# Mutational analysis of a minibinder designed against gluconokinase

## The starting design

The starting design was a 92-residue minibinder directed at gluconokinase from Verrucomicrobiales.

Target sequence: MGVSGCGKSTVGSLLAAKLGGKFFDGDDYHPQANIDKMASGQPLNDDDRQGWLESLRDLITSEAQAGRTAVIACSALKKKYRDLLREAGAEVSFIHLHGSRELLLERLTDRAAEGNHFMPATLLDSQLDTLEYPQGEPFTHILNISHSPASLADEAANQL

Starting binder sequence: SLEFTPEEKQALIDIVERDYLLTRVLTRQIPRFERELAAAEDDGDEAEARRLRAAIRRDRIVRANARVNFRRHDGELMARIRRHDAERRRRA

Predicted structure:
């Protein structure tokens, strides 16, 4: 988990490979109703996110019941979102990829210069303001994104 | 001297978040639908193929519009935040 630019997909893919599991991008699991609502010009509210998070919870349960390890990239910025995911029929561990605003902004600026992603600093600041830092939560591990993606995947695997 | 209330700021942030997420989701959905379309064409499932062609056209239009709106609203929001922060610093 973490804000945009922290390396969720990169580290998550590497971690999944280390664990012999499968990587899932949480943004791929929005209900079509959420996509349609955004296309109509409306933002999503917490009720809309509820359905999305329930889909991710069900994914976790389904993969665990099949005996597979699932690594899911999800921002999960609020504790109530994390608690909903913890309702899955399996033990859920959270890996928070933590970085300073300056480091995150530098990474987003580098990506924008490459022309691949246009996440603005305004959205980063909104995500950081929304973030309920998960220190002290059960089965939750906080890693520093100054480390390489490979090192972060090793750290995450060792803590699990 | 503030340009908008906290409620107005949050509403604009919500619009920026919507367009950003919509752009990301559709960028992944379009290639997935294209693969599904190819499979439907190979199977001769013309009803499914027509549905997917229409969905892909709609998704491309919606994504293009979201990108334009995102850039406009993000720039406006960023400019207003900078003015607010500069005014606050002068008072401190």
């Amino acid at each position: 988990m973490g804000v945009s630019g922290c390396g969720k997909s990169t580290v998550g893919s590497l971690l999944a490979a280390k664990l012999g599991g499968k990587f899932f991008d949480g943004d791929d699991y929005h209900p079509q109703a959420n996509i349609d609502k955004m296309a109509s010009g409306q933002p999503l509210n917490d009720d809309d996110r509820q359905g999305w998070l329930e889909s991710l919870r069900d994914l976790i349960t389904s993969e665990a019941q099949a005996g597979r390890t699932a690594v899911i990239a999800c921002s999960a910025l609020k504790k109530k979102y994390r608690d909903l995911l913890r309702e899955a029929g399996a033990e859920v561990s959270f890996i928070h990829l933590h970085g300073s605003r300056e480091l995150l902004l530098e990474r987003l600026t580098d990506r924008a210069a490459e022309g691949n992603h246009f996440m603005p600093a305004t959205l980063l600041d909104s995500q950081l303001d929304t973030l309920e830092y998960p220190q002290g939560e059960p089965f939750t591990h906080i890693l520093n994104i100054s480390h390489s993606p490979a090192s972060l995947a090793d750290e995450a695997a060792n803590q699990l | 001297s503030l340009e908008f209330t906290p409620e107005e700021k949050q509403a604009l942030i919500d619009i920026v978040e919507r367009d950003y997420l919509l752009t990301r989701v559709l960028t992944r959905q379009i290639p997935r639908f294209e693969r599904e379309l190819a499979a439907a064409e190979d199977d001769g499932d013309e009803a499914e193929a027509r549905r997917l062609r229409a969905a892909i056209r709609r998704d491309r239009i919606v994504r293009a519009n979201a990108r334009v709106n995102f850039r406009r609203h993000d720039g406006e929001l960023m400019a207003r935040i900078r003015r607010h922060d500069a005014e606050r610093r002068r008072r401190a």

The binder's first helix formed most of the interface. Its R18, L21, L22 and V25 lay against a target surface including I35, M38 and the G41–P43 loop, while its R24 and R28 formed salt bridges with target D25, D27 and D28. Binder I13, E17 and Y20, together with F70, D74 and L77 from the second helix, met the target between F118 and S126.

All structures and changes in binding described here came from computation, not experiment. Each variant was built on, and compared with, the best design up to that point, termed the running best.

## D74Y

Binder D74, in the second helix, rested against target P120. The binder bearing D74Y was predicted to stick to the target better than the starting design, and became the running best. The tyrosine packed against target F118, while binder L12 and L22 gained contacts with target T122 and A39, respectively. An aromatic ring probably suited this largely nonpolar patch better than a carboxylate.

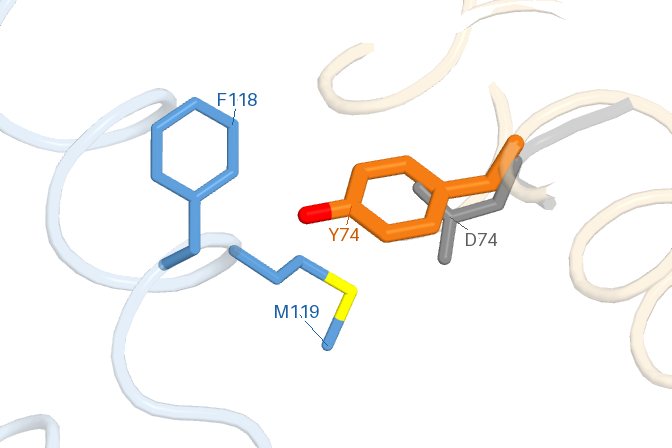
D74Y near target F118 and M119, with the old binder laid onto the new pose; close-ups show the old side chain in gray, the new in orange and target residues in blue. Dashes in these pictures mark polar contacts in a single prediction; some don't hold up in repeat predictions, and the text doesn't count them.

## R18Q and R28V

In the first helix, R18 lay across target M38, G41 and Q42, hydrogen bonding to the G41 backbone, and R28 formed salt bridges with target D25 and D28. Predicted binding with R18Q and R28V worsened greatly, and both were discarded. The variant could not be placed reliably on the target. Losing the arginines' reach and charge was a plausible cause, although their contributions could not be separated.

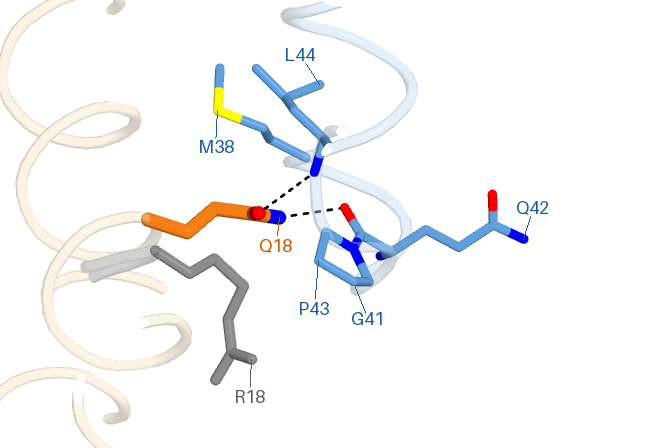
R18Q beside target M38, G41, Q42, P43 and L44.

## F4Y

F4, in the binder's N-terminal loop, touched target F118 in the running best. The F4Y variant's affinity was estimated to be lower, and phenylalanine was retained. No dependable pose emerged, so the contacts could not show why an added hydroxyl was unfavorable.

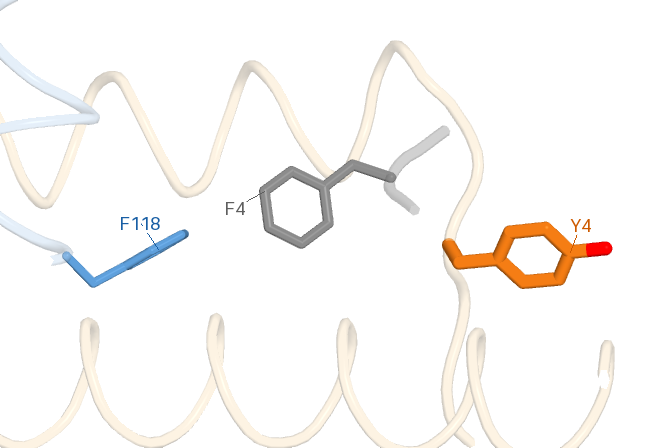
F4Y near target F118, with the variant laid onto the earlier design's pose.

## F4M

The same phenylalanine, still against target F118, was next replaced by methionine. The binder bearing F4M was predicted to stick less well than the running best and was set aside. Methionine made no lasting target contact, and binder L12, I13 and E17 lost interactions with target T122 and S126. Together, the substitutions at this position suggested a preference for an unmodified phenyl ring.

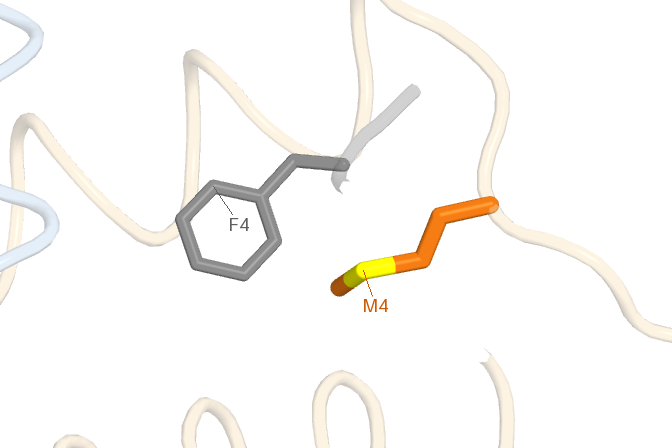
F4M, with the old binder laid onto the new pose and no target residue close enough to be drawn.

## Q29R

Q29, in the first helix, only grazed target Q32 and I35. Modelled binding with Q29R improved, and the mutation was carried forward. The arginine hydrogen bonded to target Q32, presumably helped by its greater reach. The pose also shifted: binder L12 and I15 met target L123, and binder E17 formed a backbone-to-backbone hydrogen bond with target L44, while contacts with target S126 were lost. This reseating may have contributed to the gain.

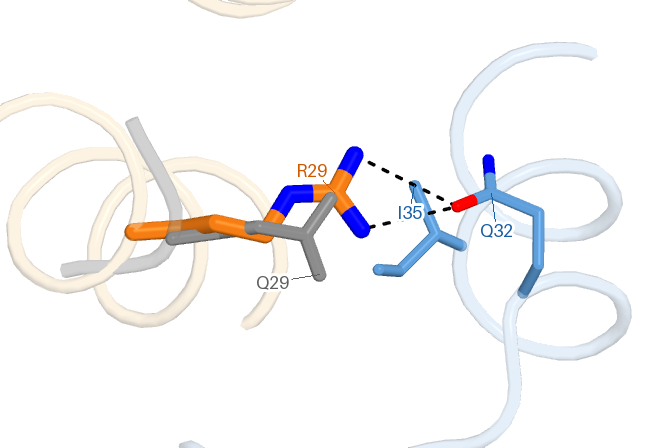
Q29R beside target Q32 and I35.

## V16M

V16, in the first helix, packed against target L123. The V16M variant's affinity was estimated to be close to that of the running best, and valine stayed. Methionine only brushed target P120, T122 and L123. Binder L12 and I15 lost their L123 contacts, but new interactions from binder E17 and R18 may have compensated.

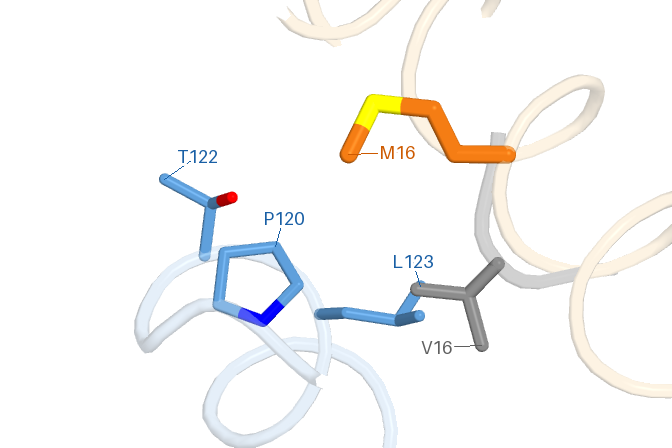
V16M near target P120, T122 and L123, with the old binder laid onto the new pose.

## R28E

Binder R28, salt-bridged to target D25 and D28, was changed to glutamate. The binder bearing R28E was predicted to stick worse than the running best and was dropped. The glutamate still touched these aspartates but brought a like charge close to D25. Replacing attraction with repulsion probably outweighed a new salt bridge between binder R32 and target D28.

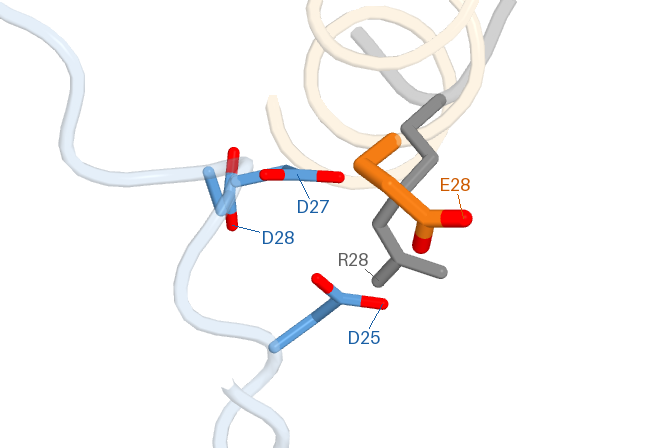
R28E beside target D25, D27 and D28.

## I13K

I13, in the first helix, made only glancing contact with target S126 and T130. Predicted binding with I13K improved, making this variant the running best. Lysine touched the same residues just as lightly, so the contacts did not explain the gain. A positive charge may have suited this polar edge, near target D129.

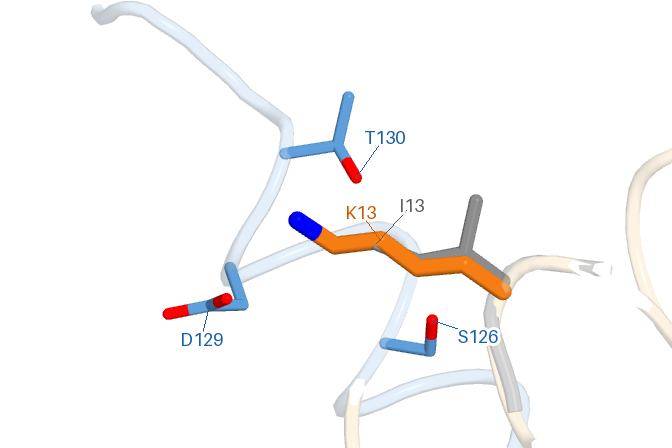
I13K near target S126, D129 and T130.

## D14I

D14, in the first helix, lay against target P43. The D14I variant's affinity was estimated to be lower than that of the running best, and aspartate was kept. Isoleucine still touched P43, but the pose moved, breaking the backbone bond to target L44 and drawing binder L12 and I15 off target L123. Added hydrophobicity apparently did not make up for this displacement.

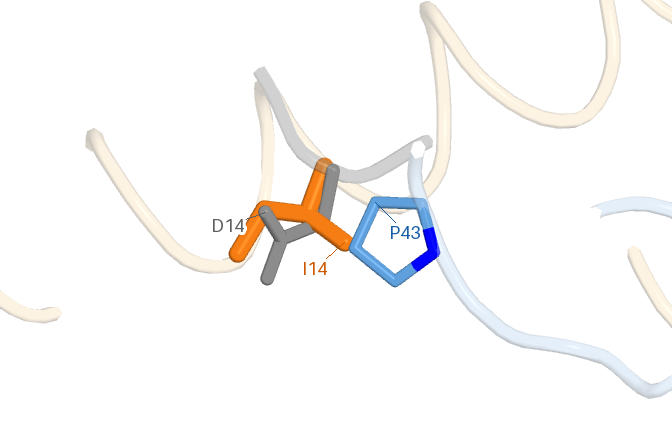
D14I beside target P43.

## R63S

R63, in the second helix, had no persistent contact with the target. The binder bearing R63S was predicted to stick about as well as the running best, and the mutation was not adopted. Serine likewise made no stable contact, consistent with a position outside the interface.

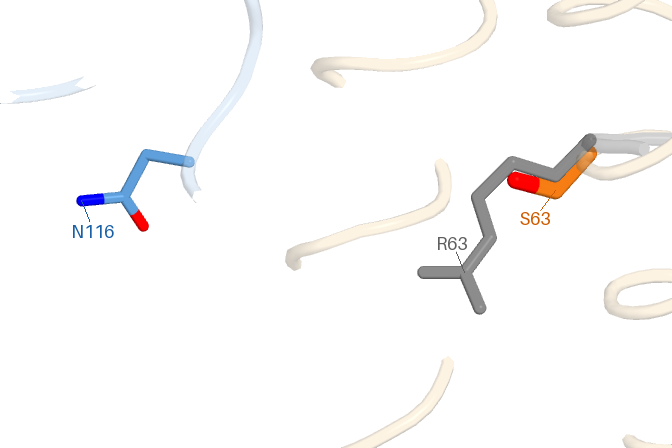
R63S near target N116.

## E17R

Binder E17 formed a salt bridge with target R49 in addition to its backbone bond with target L44. Computed binding with E17R held roughly level, and the running best was unchanged. Arginine kept the backbone bond and packed against target P43 and R49, despite the like charges of target R49 and K78. The salt bridge thus appeared dispensable, perhaps because packing offset its loss.

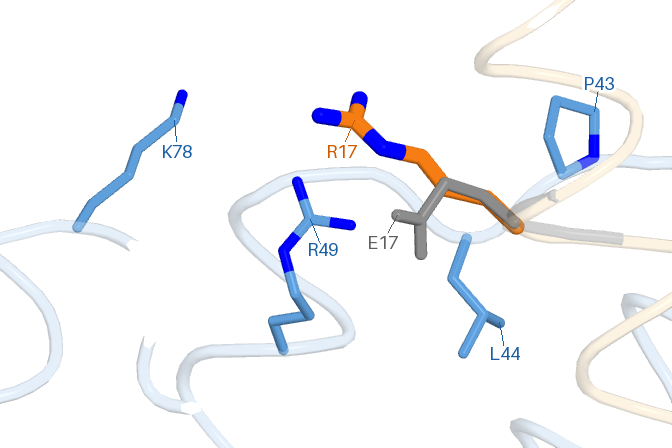
E17R among target P43, L44, R49 and K78.

## L22I and R29H

In the first helix, L22 packed against target I35, M38 and A39, and R29 hydrogen bonded to target Q32. The double variant's affinity was estimated to be far lower than that of the running best, and neither mutation was kept. Isoleucine no longer reached target I35, and histidine lost the Q32 bond, only skimming target D27, D28 and I35. Either loss, or both, could have been responsible.

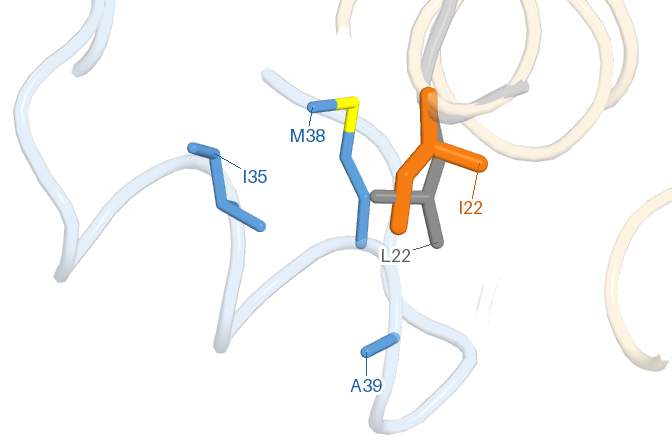
L22I beside target I35, M38 and A39.

## R18E

Binder R18, extending over target M38, G41, Q42 and P43, was now mutated alone. The binder bearing R18E was predicted to stick worse than the running best and was rejected. Glutamate retained only the M38 contact, and the pose shifted, losing the backbone bond to target L44. Arginine's long side chain was probably needed to cover this loop.

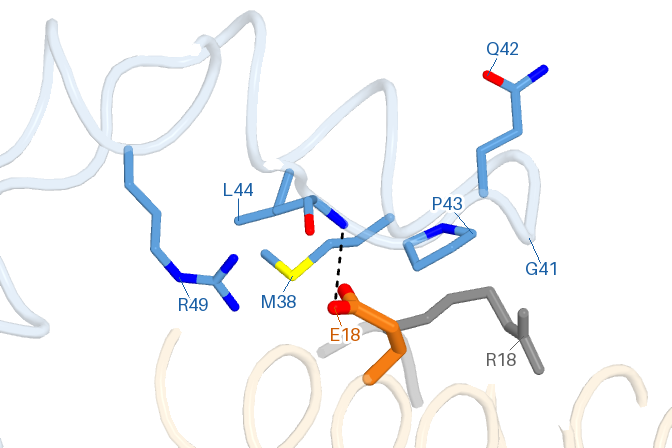
R18E near target M38, G41, Q42, P43, L44 and R49.

## Y74D

By this stage, binder Y74 packed against target P120 and L123 and hydrogen bonded to target T122. Predicted binding with Y74D, which restored the original residue, worsened greatly, so tyrosine remained. Aspartate touched only target M119, and the binder shifted, again losing the L44 backbone bond. The reversal supported the inference that this patch favors a large ring over a small charged group.

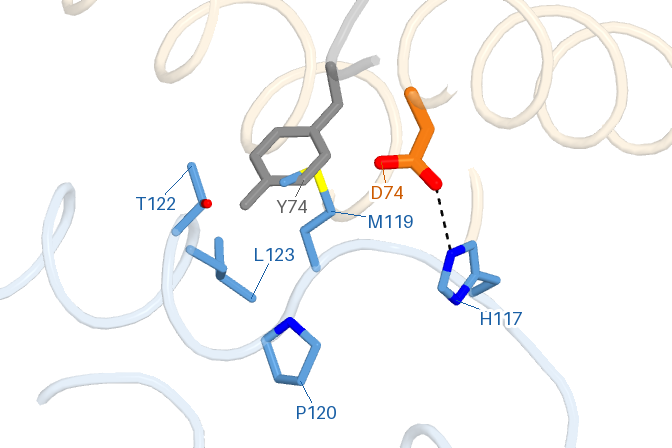
Y74D near target H117, M119, P120, T122 and L123.

## L22Y

Binder L22, seated against target I35, M38 and A39, was changed to tyrosine. The L22Y variant's affinity was estimated to be lower than that of the running best, and leucine was retained. Like isoleucine earlier, tyrosine lost the I35 contact; the bond from binder R29 to target Q32 also disappeared. The site seemed to select for leucine's shape over bulk.

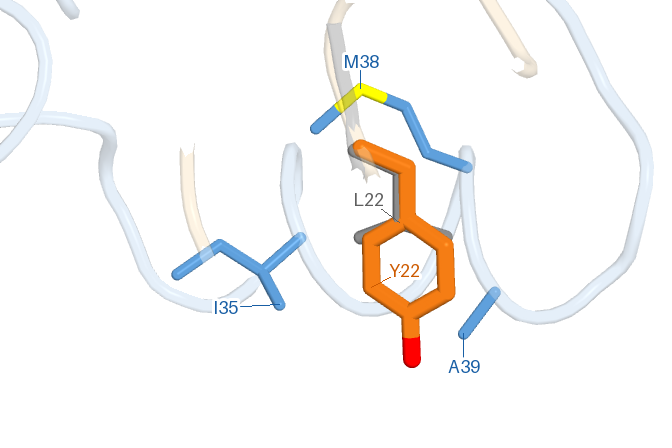
L22Y beside target I35, M38 and A39.

## I15K

I15, in the first helix, rested on target L123. The binder bearing I15K was predicted to stick less well than the running best and was not pursued. Lysine found no stable partner, binder L12 also left L123, and binder E17 lost its bonds to target L44 and R49. A charged side chain was probably a poor substitute for nonpolar packing here.

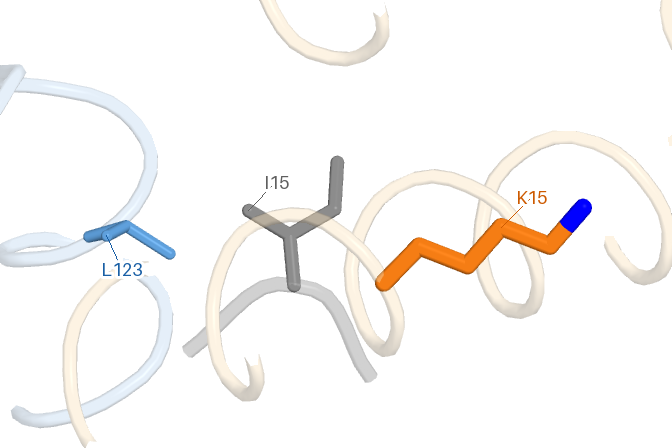
I15K near target L123.

## E17N and H84Q

Binder E17 engaged target L44 and R49, whereas H84, in the second helix, made no regular target contact. Modelled binding with E17N and H84Q improved, and both were carried forward. Asparagine preserved the L44 backbone bond and replaced the R49 salt bridge with a hydrogen bond, while glutamine remained clear of the target. A neutral amide may have been easier to bury, but neither mutation was tested alone, so neither could be credited.

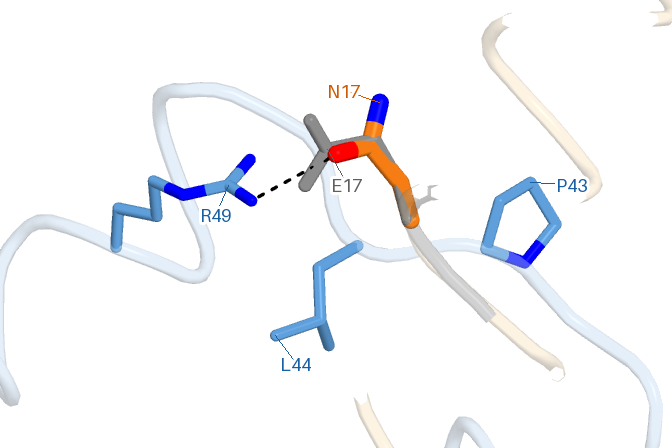
E17N beside target P43, L44 and R49.

## K9R

K9, in the first helix, lightly touched target S126 and D129. The K9R variant's affinity was estimated to be close to that of the running best, and lysine stayed. Arginine only grazed target D129, as might be expected of a conservative exchange at the rim.

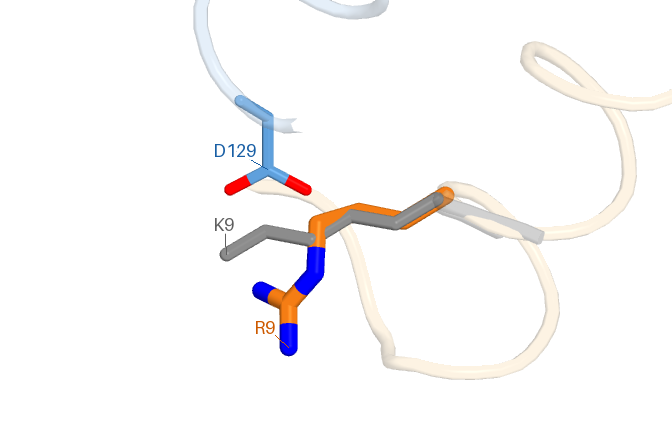
K9R near target D129.

## The final design

The best design overall combined I13K, E17N, Q29R, D74Y and H84Q. It was predicted to bind far better than the starting design, through a confidently modelled interface.

Final binder sequence: SLEFTPEEKQALKDIVNRDYLLTRVLTRRIPRFERELAAAEDDGDEAEARRLRAAIRRDRIVRANARVNFRRHYGELMARIRRQDAERRRRA

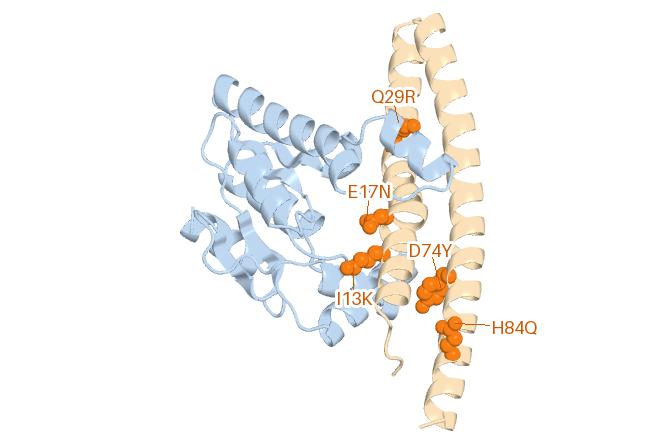
The final complex, with the target in pale blue, the binder in pale orange and side chains differing from the start as orange spheres.

## What the target favored

The predictions favored nonpolar cover for target P120, T122 and L123, supplied by binder L12, I15, V16, F70 and especially Y74, with phenylalanine preferred at position 4. Against target I35, M38 and A39, they favored leucine at binder position 22.

Arginine was preferred at binder position 18 to span the target's G41–P43 loop, at 28 to pair with target D25 and D28, and at 29 to reach target Q32. Lysine was favored at 13, where it formed a salt bridge with target D129 in the final model. Position 17 accepted varied polar side chains, each preserving the backbone bond to target L44, whose loss accompanied several weaker predictions.

The predictions argued against acidic residues at binder positions 18, 28 and 74, lysine at 15, isoleucine in place of D14, and tyrosine at 22.